The target is a YbjN domain-containing protein from Sphingomonadales.

Target sequence: MRKASLLLTAFLAAAPVAGQVPWNPAAPENRQVLPTFNYATVESVLTAIGARFVRRGTADRPALDVTFPNNRRAGIVFGNCERQGAACKAISIQALWNLPVGPAAARVPAAIQAFNRRYAFSRAYLTADGRPALQRYLTADFGFIRGNLAVNLLVFANQEERFAAEVLR

Starting minibinder: MKEEISPEEIFEDLAKASGNKEVKKTVKEFLKSKEFKDFQKVYKKVMKENKDDPEVEDKLYNLLFQTFFEFAEKEEKKR

Folding the sequences together gives this model.
């Protein structure tokens, strides 16, 4: 019966992960221009990269809580919106942490400056209330390219890994 | 300052965050490609001529990402 159990396990393991399509850099939709940021356009990209998301904003001020495939989390705040969040010309991808406890806290300001010198992709800073943060701001004044947003999101997710290791330790 | 993210590091981050070995393979091949090496020459020249302007760099990133997608499509069609 163990061989039959292995066959059943192999069958169950081979069962497709329904609805999960690995992100495909060869897909022609990566070159598609989308006109504005809104829940539909941004969520379609988040789905394509395997991220999970929850809507957190209001109709006039949309926002998303995002969990990336690497389990890092971010907020996406929509800006420059014309009506009911349907047509926004900007997004801010943001991550926030608590200041580390103990001696590591004293090193954070200098480590943020070093991070910004090394990585120009995102901006590291301390919030007004002293929280370490990471941000990437994107605009769509003349639209945005679907695949380029996907790359920005995935690179930001790994920038969070680098930030945690290099700034918060 | 002299420390700055290279185009290689962007794609290393992309590959790592995707958690997808087909993406990692495509990134590895792209970084060896003529397309990427030609981009690096353009990148260095344009950034130098524009005094490392971050708005110019953002436009170069957009071009880089599109170059990558074109490369990936060509590689898939060879199969």
């Amino acid at each position: 019966m163990r061989k039959a159990s292995l066959l059943l396990t192999a069958f169950l393991a081979a069962a497709p992960v329904a609805g999960q399509v690995p992100w495909n850099p060869a897909a022609p939709e990566n070159r598609q221009v989308l006109p504005t940021f809104n829940y539909a356009t941004v969520e379609s990209v988040l789905t394509a990269i395997g991220a999970r998301f929850v809507r957190r904003g209001t109709a006039d001020r949309p926002a998303l809580d995002v969990t990336f495939p690497n389990n890092r989390r971010a907020g996406i705040v929509f800006g420059n919106c014309e009506r009911q969040g349907a047509a926004c010309k900007a997004i801010s991808i943001q991550a926030l942490w608590n200041l580390p406890v103990g001696p590591a806290a004293a090193r954070v300001p200098a480590a943020i400056q070093a991070f910004n010198r090394r990585y120009a992709f995102s901006r590291a800073y301390l919030t007004a209330d002293g929280r370490p943060a990471l941000q990437r701001y994107l605009t769509a004044d003349f639209g945005f390219i679907r695949g380029n947003l996907a790359v920005n999101l995935l690179v930001f997710a790994n920038q969070e890994e680098r930030f945690a290791a290099e700034v918060l330790r | 300052m002299k420390e700055e993210i290279s185009p290689e590091e962007i794609f290393e981050d992309l590959a790592k965050a995707s958690g997808n070995k087909e993406v990692k393979k495509t990134v590895k091949e792209f970084l060896k490609s003529k397309e990427f090496k030609d981009f690096q020459k353009v990148y260095k020249k344009v950034m130098k001529e524009n005094k490392d302007d971050p708005e110019v760099e953002d436009k170069l990133y957009n071009l880089l990402f599109q170059t990558f997608f074109e490369f990936a499509e060509k590689e898939e069609k060879k199969r």

All structures and binding changes here are computational predictions, not experimental observations.

## F65H, F69T, A72Y

The substitutions are F to H at position 65, F to T at 69 and A to Y at 72. The phenylalanines cover a target patch including W23, P25 and V151, while the alanine meets P25 and A26. Versus the starting design, this variant is probably a much weaker binder. No reliable pose emerges, perhaps because too much hydrophobic packing disappears.

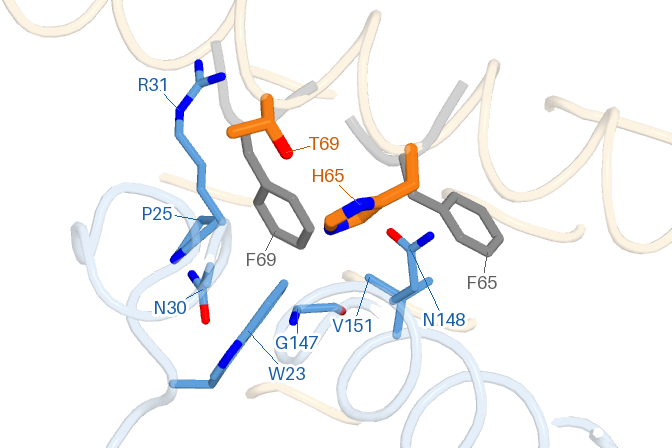
F69T and F65H near target W23, P25 and V151, with old side chains gray, new ones orange and target residues blue. In every panel, a dashed line is a polar contact in that particular model; the text counts only contacts that most of the models share.

## N62Q, F69L

N to Q at position 62 alters a hydrogen-bond partner of target N148, and F to L at 69 shrinks a residue against W23 and P25. The pair is predicted to favor binding and becomes the running best. Binder Q62 also reaches target F144 and N152, plausibly through its extra length, while L69 preserves most of the packing.

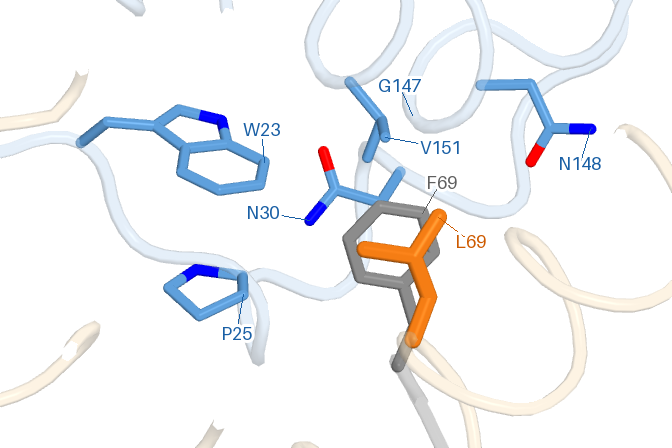
F69L beside target W23, P25, G147 and V151.

## E3H, A72R

E to H at position 3 and A to R at 72 replace residues touching target R118 and the P25–A26 loop, respectively. Modelled association is strongly disfavored relative to the running best. The histidine only grazes the target, while the arginine keeps the loop contacts. Added positive charge may suit this arginine-rich site poorly.

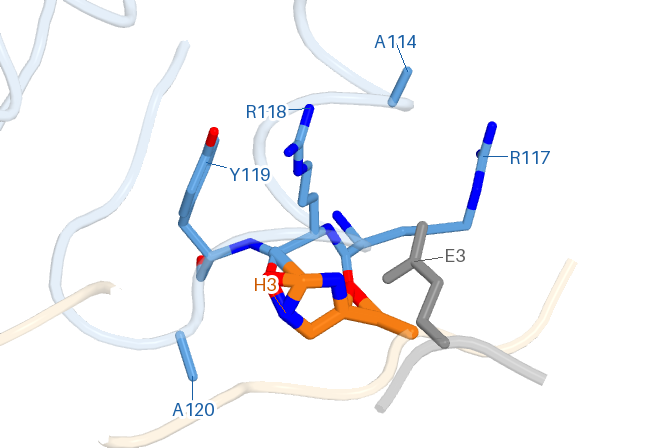
E3H near target R117, R118 and Y119.

## S18W, N20F

S to W at position 18 enlarges a residue skimming target L154, and N to F at 20 replaces one hydrogen-bonded to W23's backbone. This variant is predicted to bind much more weakly than the running best. Both rings find packing, but losing that hydrogen bond and binder L14's contact with W23 may outweigh it.

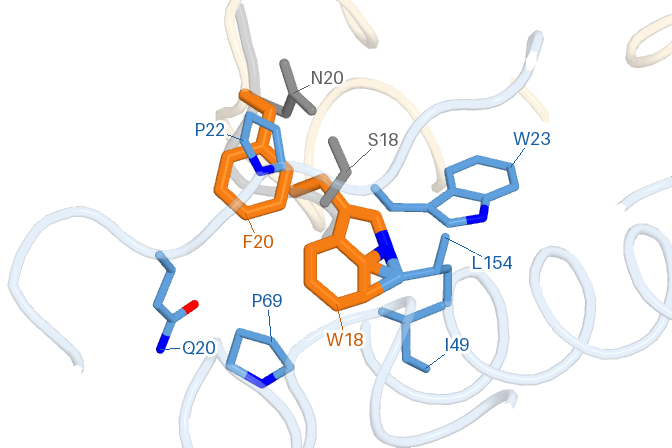
S18W and N20F near target P22, W23, P69 and L154.

## E9D, N20M, Q62K

This variant combines E to D at position 9, N to M at 20 and Q to K at 62. The originals make polar contacts with target R118, W23, N148 and N152. The predicted verdict: a severely impaired binder. The R118 salt bridge and the side-chain hydrogen bonds vanish, and the remaining packing probably cannot compensate.

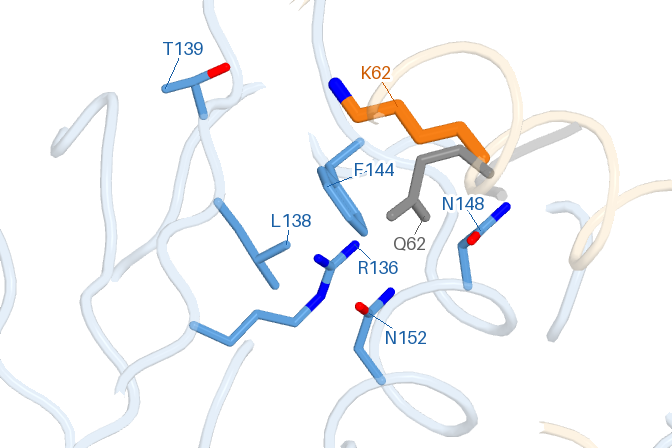
Q62K near target F144, N148 and N152.

## E4P, D13N, E76K

Next come E to P at position 4, D to N at 13 and E to K at 76. The glutamates graze target R118 and touch A26, respectively; the aspartate engages V155, N158, Q159 and R162. Versus the running best, expected binding is far weaker. Binder N13 keeps only N158, suggesting that the carboxylate anchors this network.

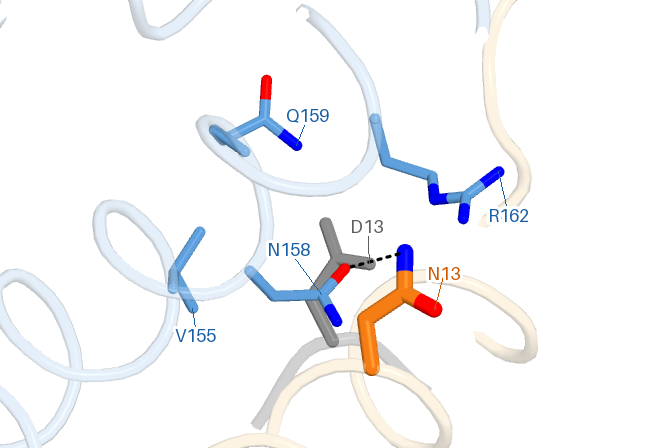
D13N beside target N158, Q159 and R162.

## L14I, E73Q, E76L

L to I at position 14 reshapes a residue against target W23, V151 and L154. E to Q at 73 and E to L at 76 replace partners of R31 and A26. The combination appears unfavorable to predicted binding. Isoleucine trades W23 and L154 for V155, and the R31 salt bridge becomes a hydrogen bond; either could contribute.

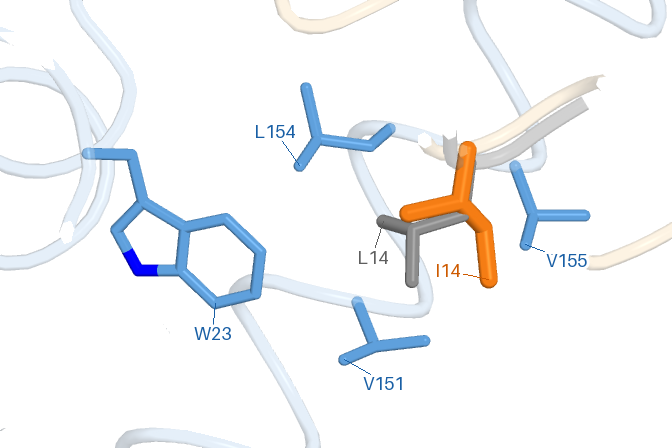
L14I among target W23, V151, L154 and V155.

## S18L, Q66D, L69M

S to L at position 18, Q to D at 66 and L to M at 69 change residues near target L154, I145 and P25, respectively. Computed association is heavily disfavored relative to the running best. Binder L18 gains packing, but D66 loses I145, M69 loses P25 and V151, and N20's hydrogen bond disappears, suggesting a disturbed fit.

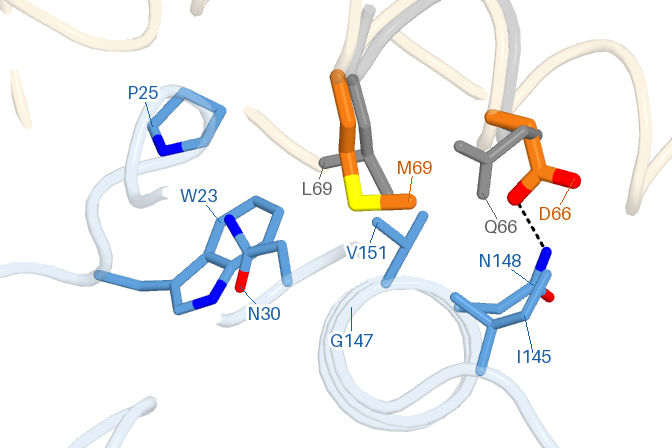
L69M and Q66D near target W23, P25, I145 and N148.

## E9V, L14I, E76F

E to V at position 9, L to I at 14 and E to F at 76 replace partners of target R118, L154 and A26, respectively. This variant is a weaker predicted binder than the running best. Valine meets Y119 but cannot salt-bridge R118, and isoleucine again leaves L154. Both losses may matter.

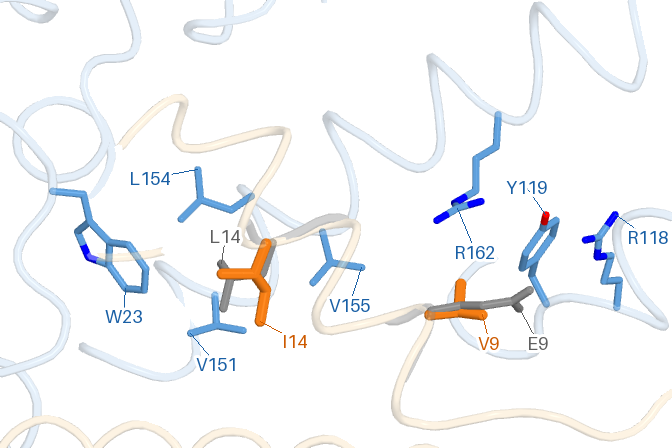
E9V and L14I near target R118, Y119, V151 and L154.

## I5L, D13S, F65I

I to L at position 5 changes a residue grazing target A120. D to S at 13 and F to I at 65 replace partners of R162 and F121. The computed verdict: impaired binding. Leucine gains a backbone hydrogen bond with R118, probably too little to offset serine losing Q159 and R162, and isoleucine losing F121 and N152.

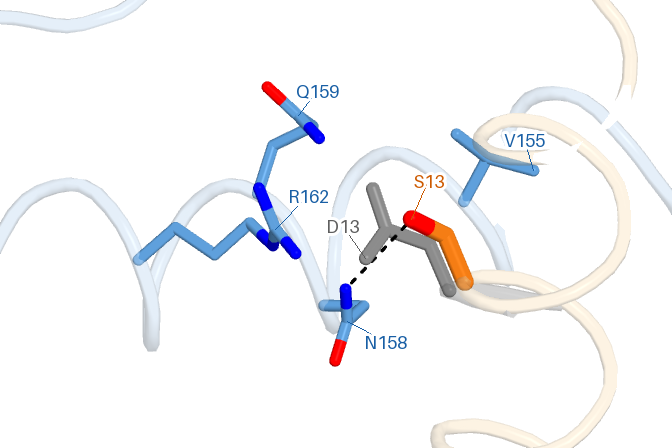
D13S beside target N158, Q159 and R162.

## E3D, E9D

E to D at positions 3 and 9 shortens two residues contacting target R118. Versus the running best, this variant is predicted to bind about equally well, and it is not carried forward. Binder D3 disengages, but D9 maintains the salt bridge, suggesting that the packing at position 3 is dispensable.

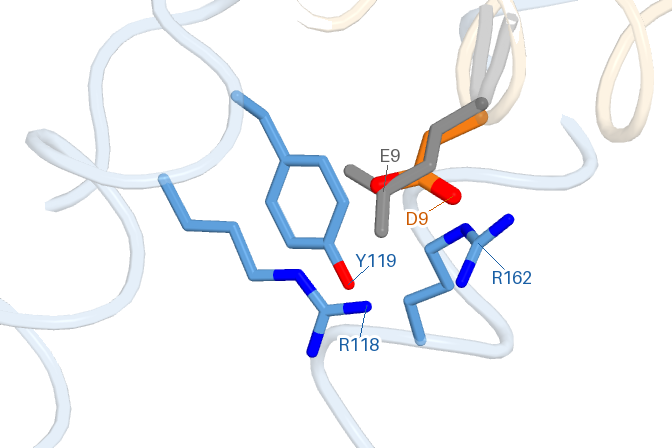
E9D near target R118, Y119 and R162.

## Y61I, Q66N, E73A

The substitutions are Y to I at position 61, Q to N at 66 and E to A at 73. The originals touch target A120, contact I145 and N148, and salt-bridge R31, respectively. Together they appear favorable to modelled binding, giving a new running best.

Binder I61 adds target F121, N66 hydrogen-bonds N148, A73 rests against R31, and Q62 gains a hydrogen bond to R136. Better hydrophobic and polar fit may outweigh the lost salt bridge, though no substitution can take sole credit.

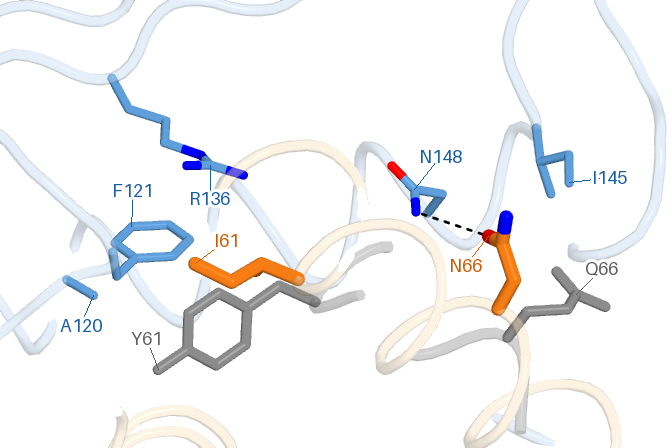
Y61I and Q66N near target A120, F121 and N148.

## A17G, E57Q

A to G at position 17 and E to Q at 57 alter residues against target L154 and A120. Predicted association is roughly on par with the running best, which stays. Glutamine retains A120 while glycine hardly reaches L154, so the missing methyl and charge probably contribute little.

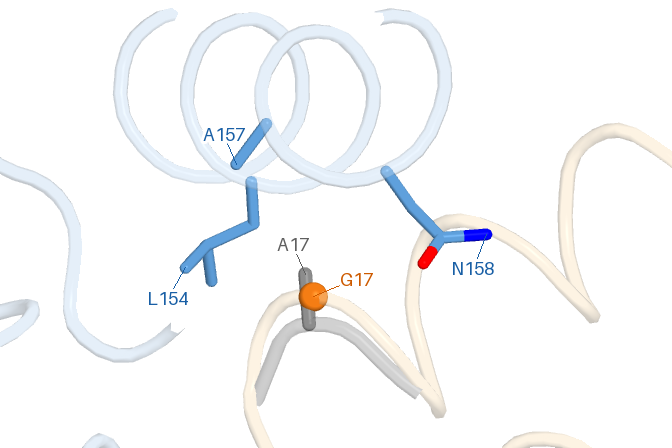
A17G near target L154, A157 and N158.

## E9D, A17G, E49K

E to D at position 9 and A to G at 17 shorten partners of target R118 and L154; E to K at 49 lies outside the interface. Expected binding is about the same, and the running best stands. This time binder D9 loses the salt bridge, suggesting it is not essential.

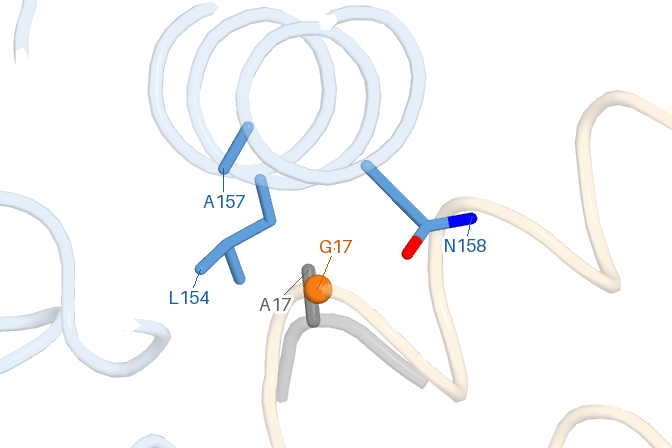
A17G beside target L154 and N158.

## S18P, N66K

S to P at position 18 changes a residue skimming target L154, and N to K at 66 replaces a hydrogen-bond partner of N148. The modelled verdict: an impaired binder. Proline touches target P69 and N70 but may distort its own helix, while lysine meets I145 and bonds N148 only through its backbone.

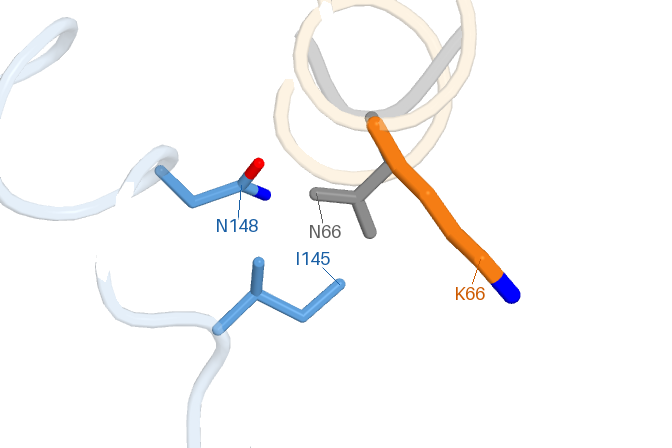
N66K beside target I145 and N148.

## L14I, Q62Y, N66L

L to I at position 14 accompanies Q to Y at 62 and N to L at 66. The original leucine touches target V151 and L154, and both amides hydrogen-bond N148. Versus the running best, this variant is predicted to be far weaker. Binder Y62 and L66 gain packing against I145, but bonds to R136 and N152 disappear, suggesting this region prefers amides.

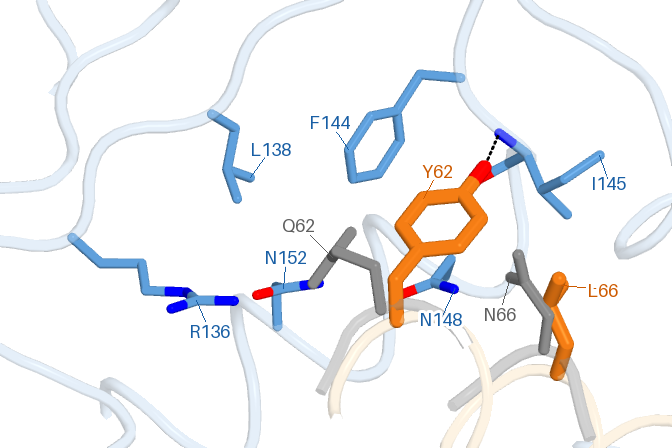
Q62Y and N66L near target R136, I145, N148 and N152.

## E3D, E4V, L69R

E to D at position 3 and E to V at 4 change largely unengaged residues, while L to R at 69 replaces one against target W23, P25 and G147. The set looks very unfavorable to computed binding. Arginine keeps only G147, probably because its charge suits this nonpolar patch poorly.

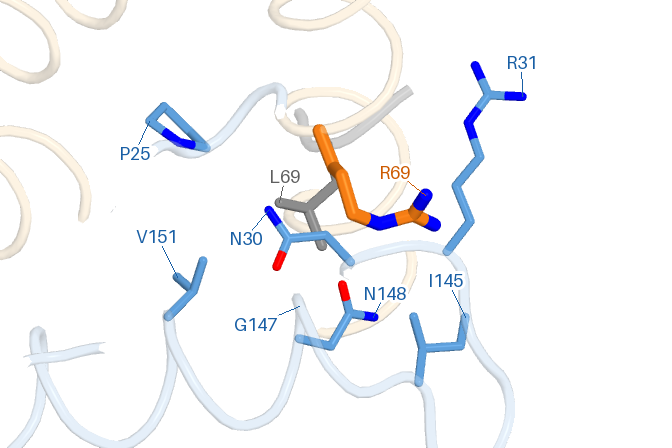
L69R near target P25, R31 and G147.

## I10V, E12D, L14E

I to V at position 10, E to D at 12 and L to E at 14 replace partners of target V155, R162 and the V151/L154 patch, respectively. Predicted association is strongly disfavored relative to the running best. All three lose steady contact and the binder shifts, plausibly to avoid burying glutamate's charge.

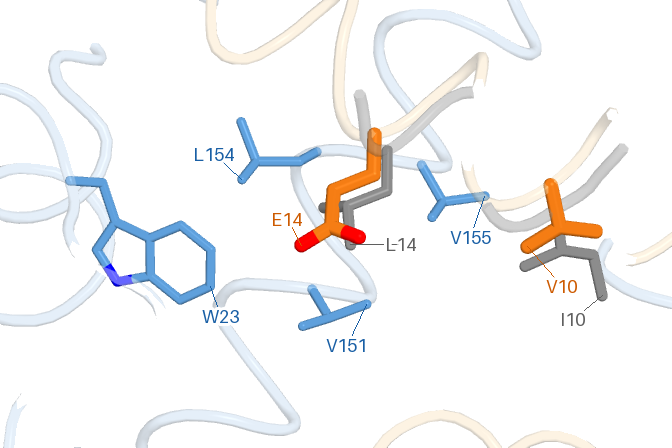
L14E and I10V near target V151, L154 and V155.

## What this target wants

The best design overall carries N62Q and F69L, plus Y61I, Q66N and E73A.

Final sequence: MKEEISPEEIFEDLAKASGNKEVKKTVKEFLKSKEFKDFQKVYKKVMKENKDDPEVEDKLIQLLFNTFLEFAAKEEKKR

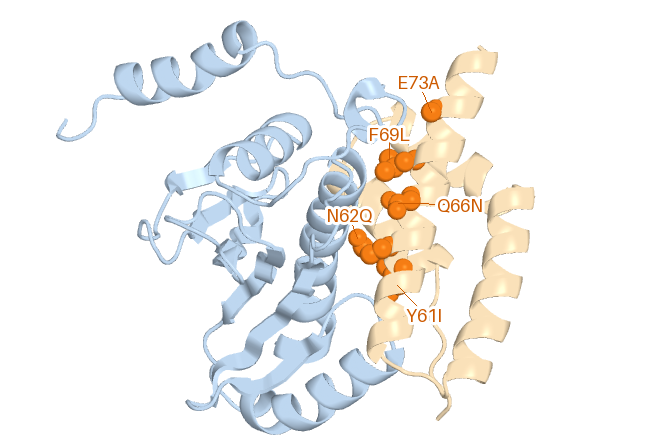
The final complex, with the target pale blue, the binder pale orange and side chains that differ from the start as orange spheres.

The predictions favor a hydrophobic binder face: I10 and L14 against target V151, L154 and V155, I61 and F65 against F121, and L69 against W23 and P25. They also favor specific polar partners: aspartate at binder position 13 for target N158, Q159 and R162, asparagine at 20 for W23's backbone, and amides at 62 and 66 around N148. Binder positions 9, 17 and 57 tolerate conservative changes in some combinations.

Predicted binding falls in variants that put charge at 14, 62, 66 or 69, neutralize 13, place isoleucine at 14, replace phenylalanine at 65, or introduce bulk or proline at 18. Because every variant combines substitutions, these preferences remain inferences.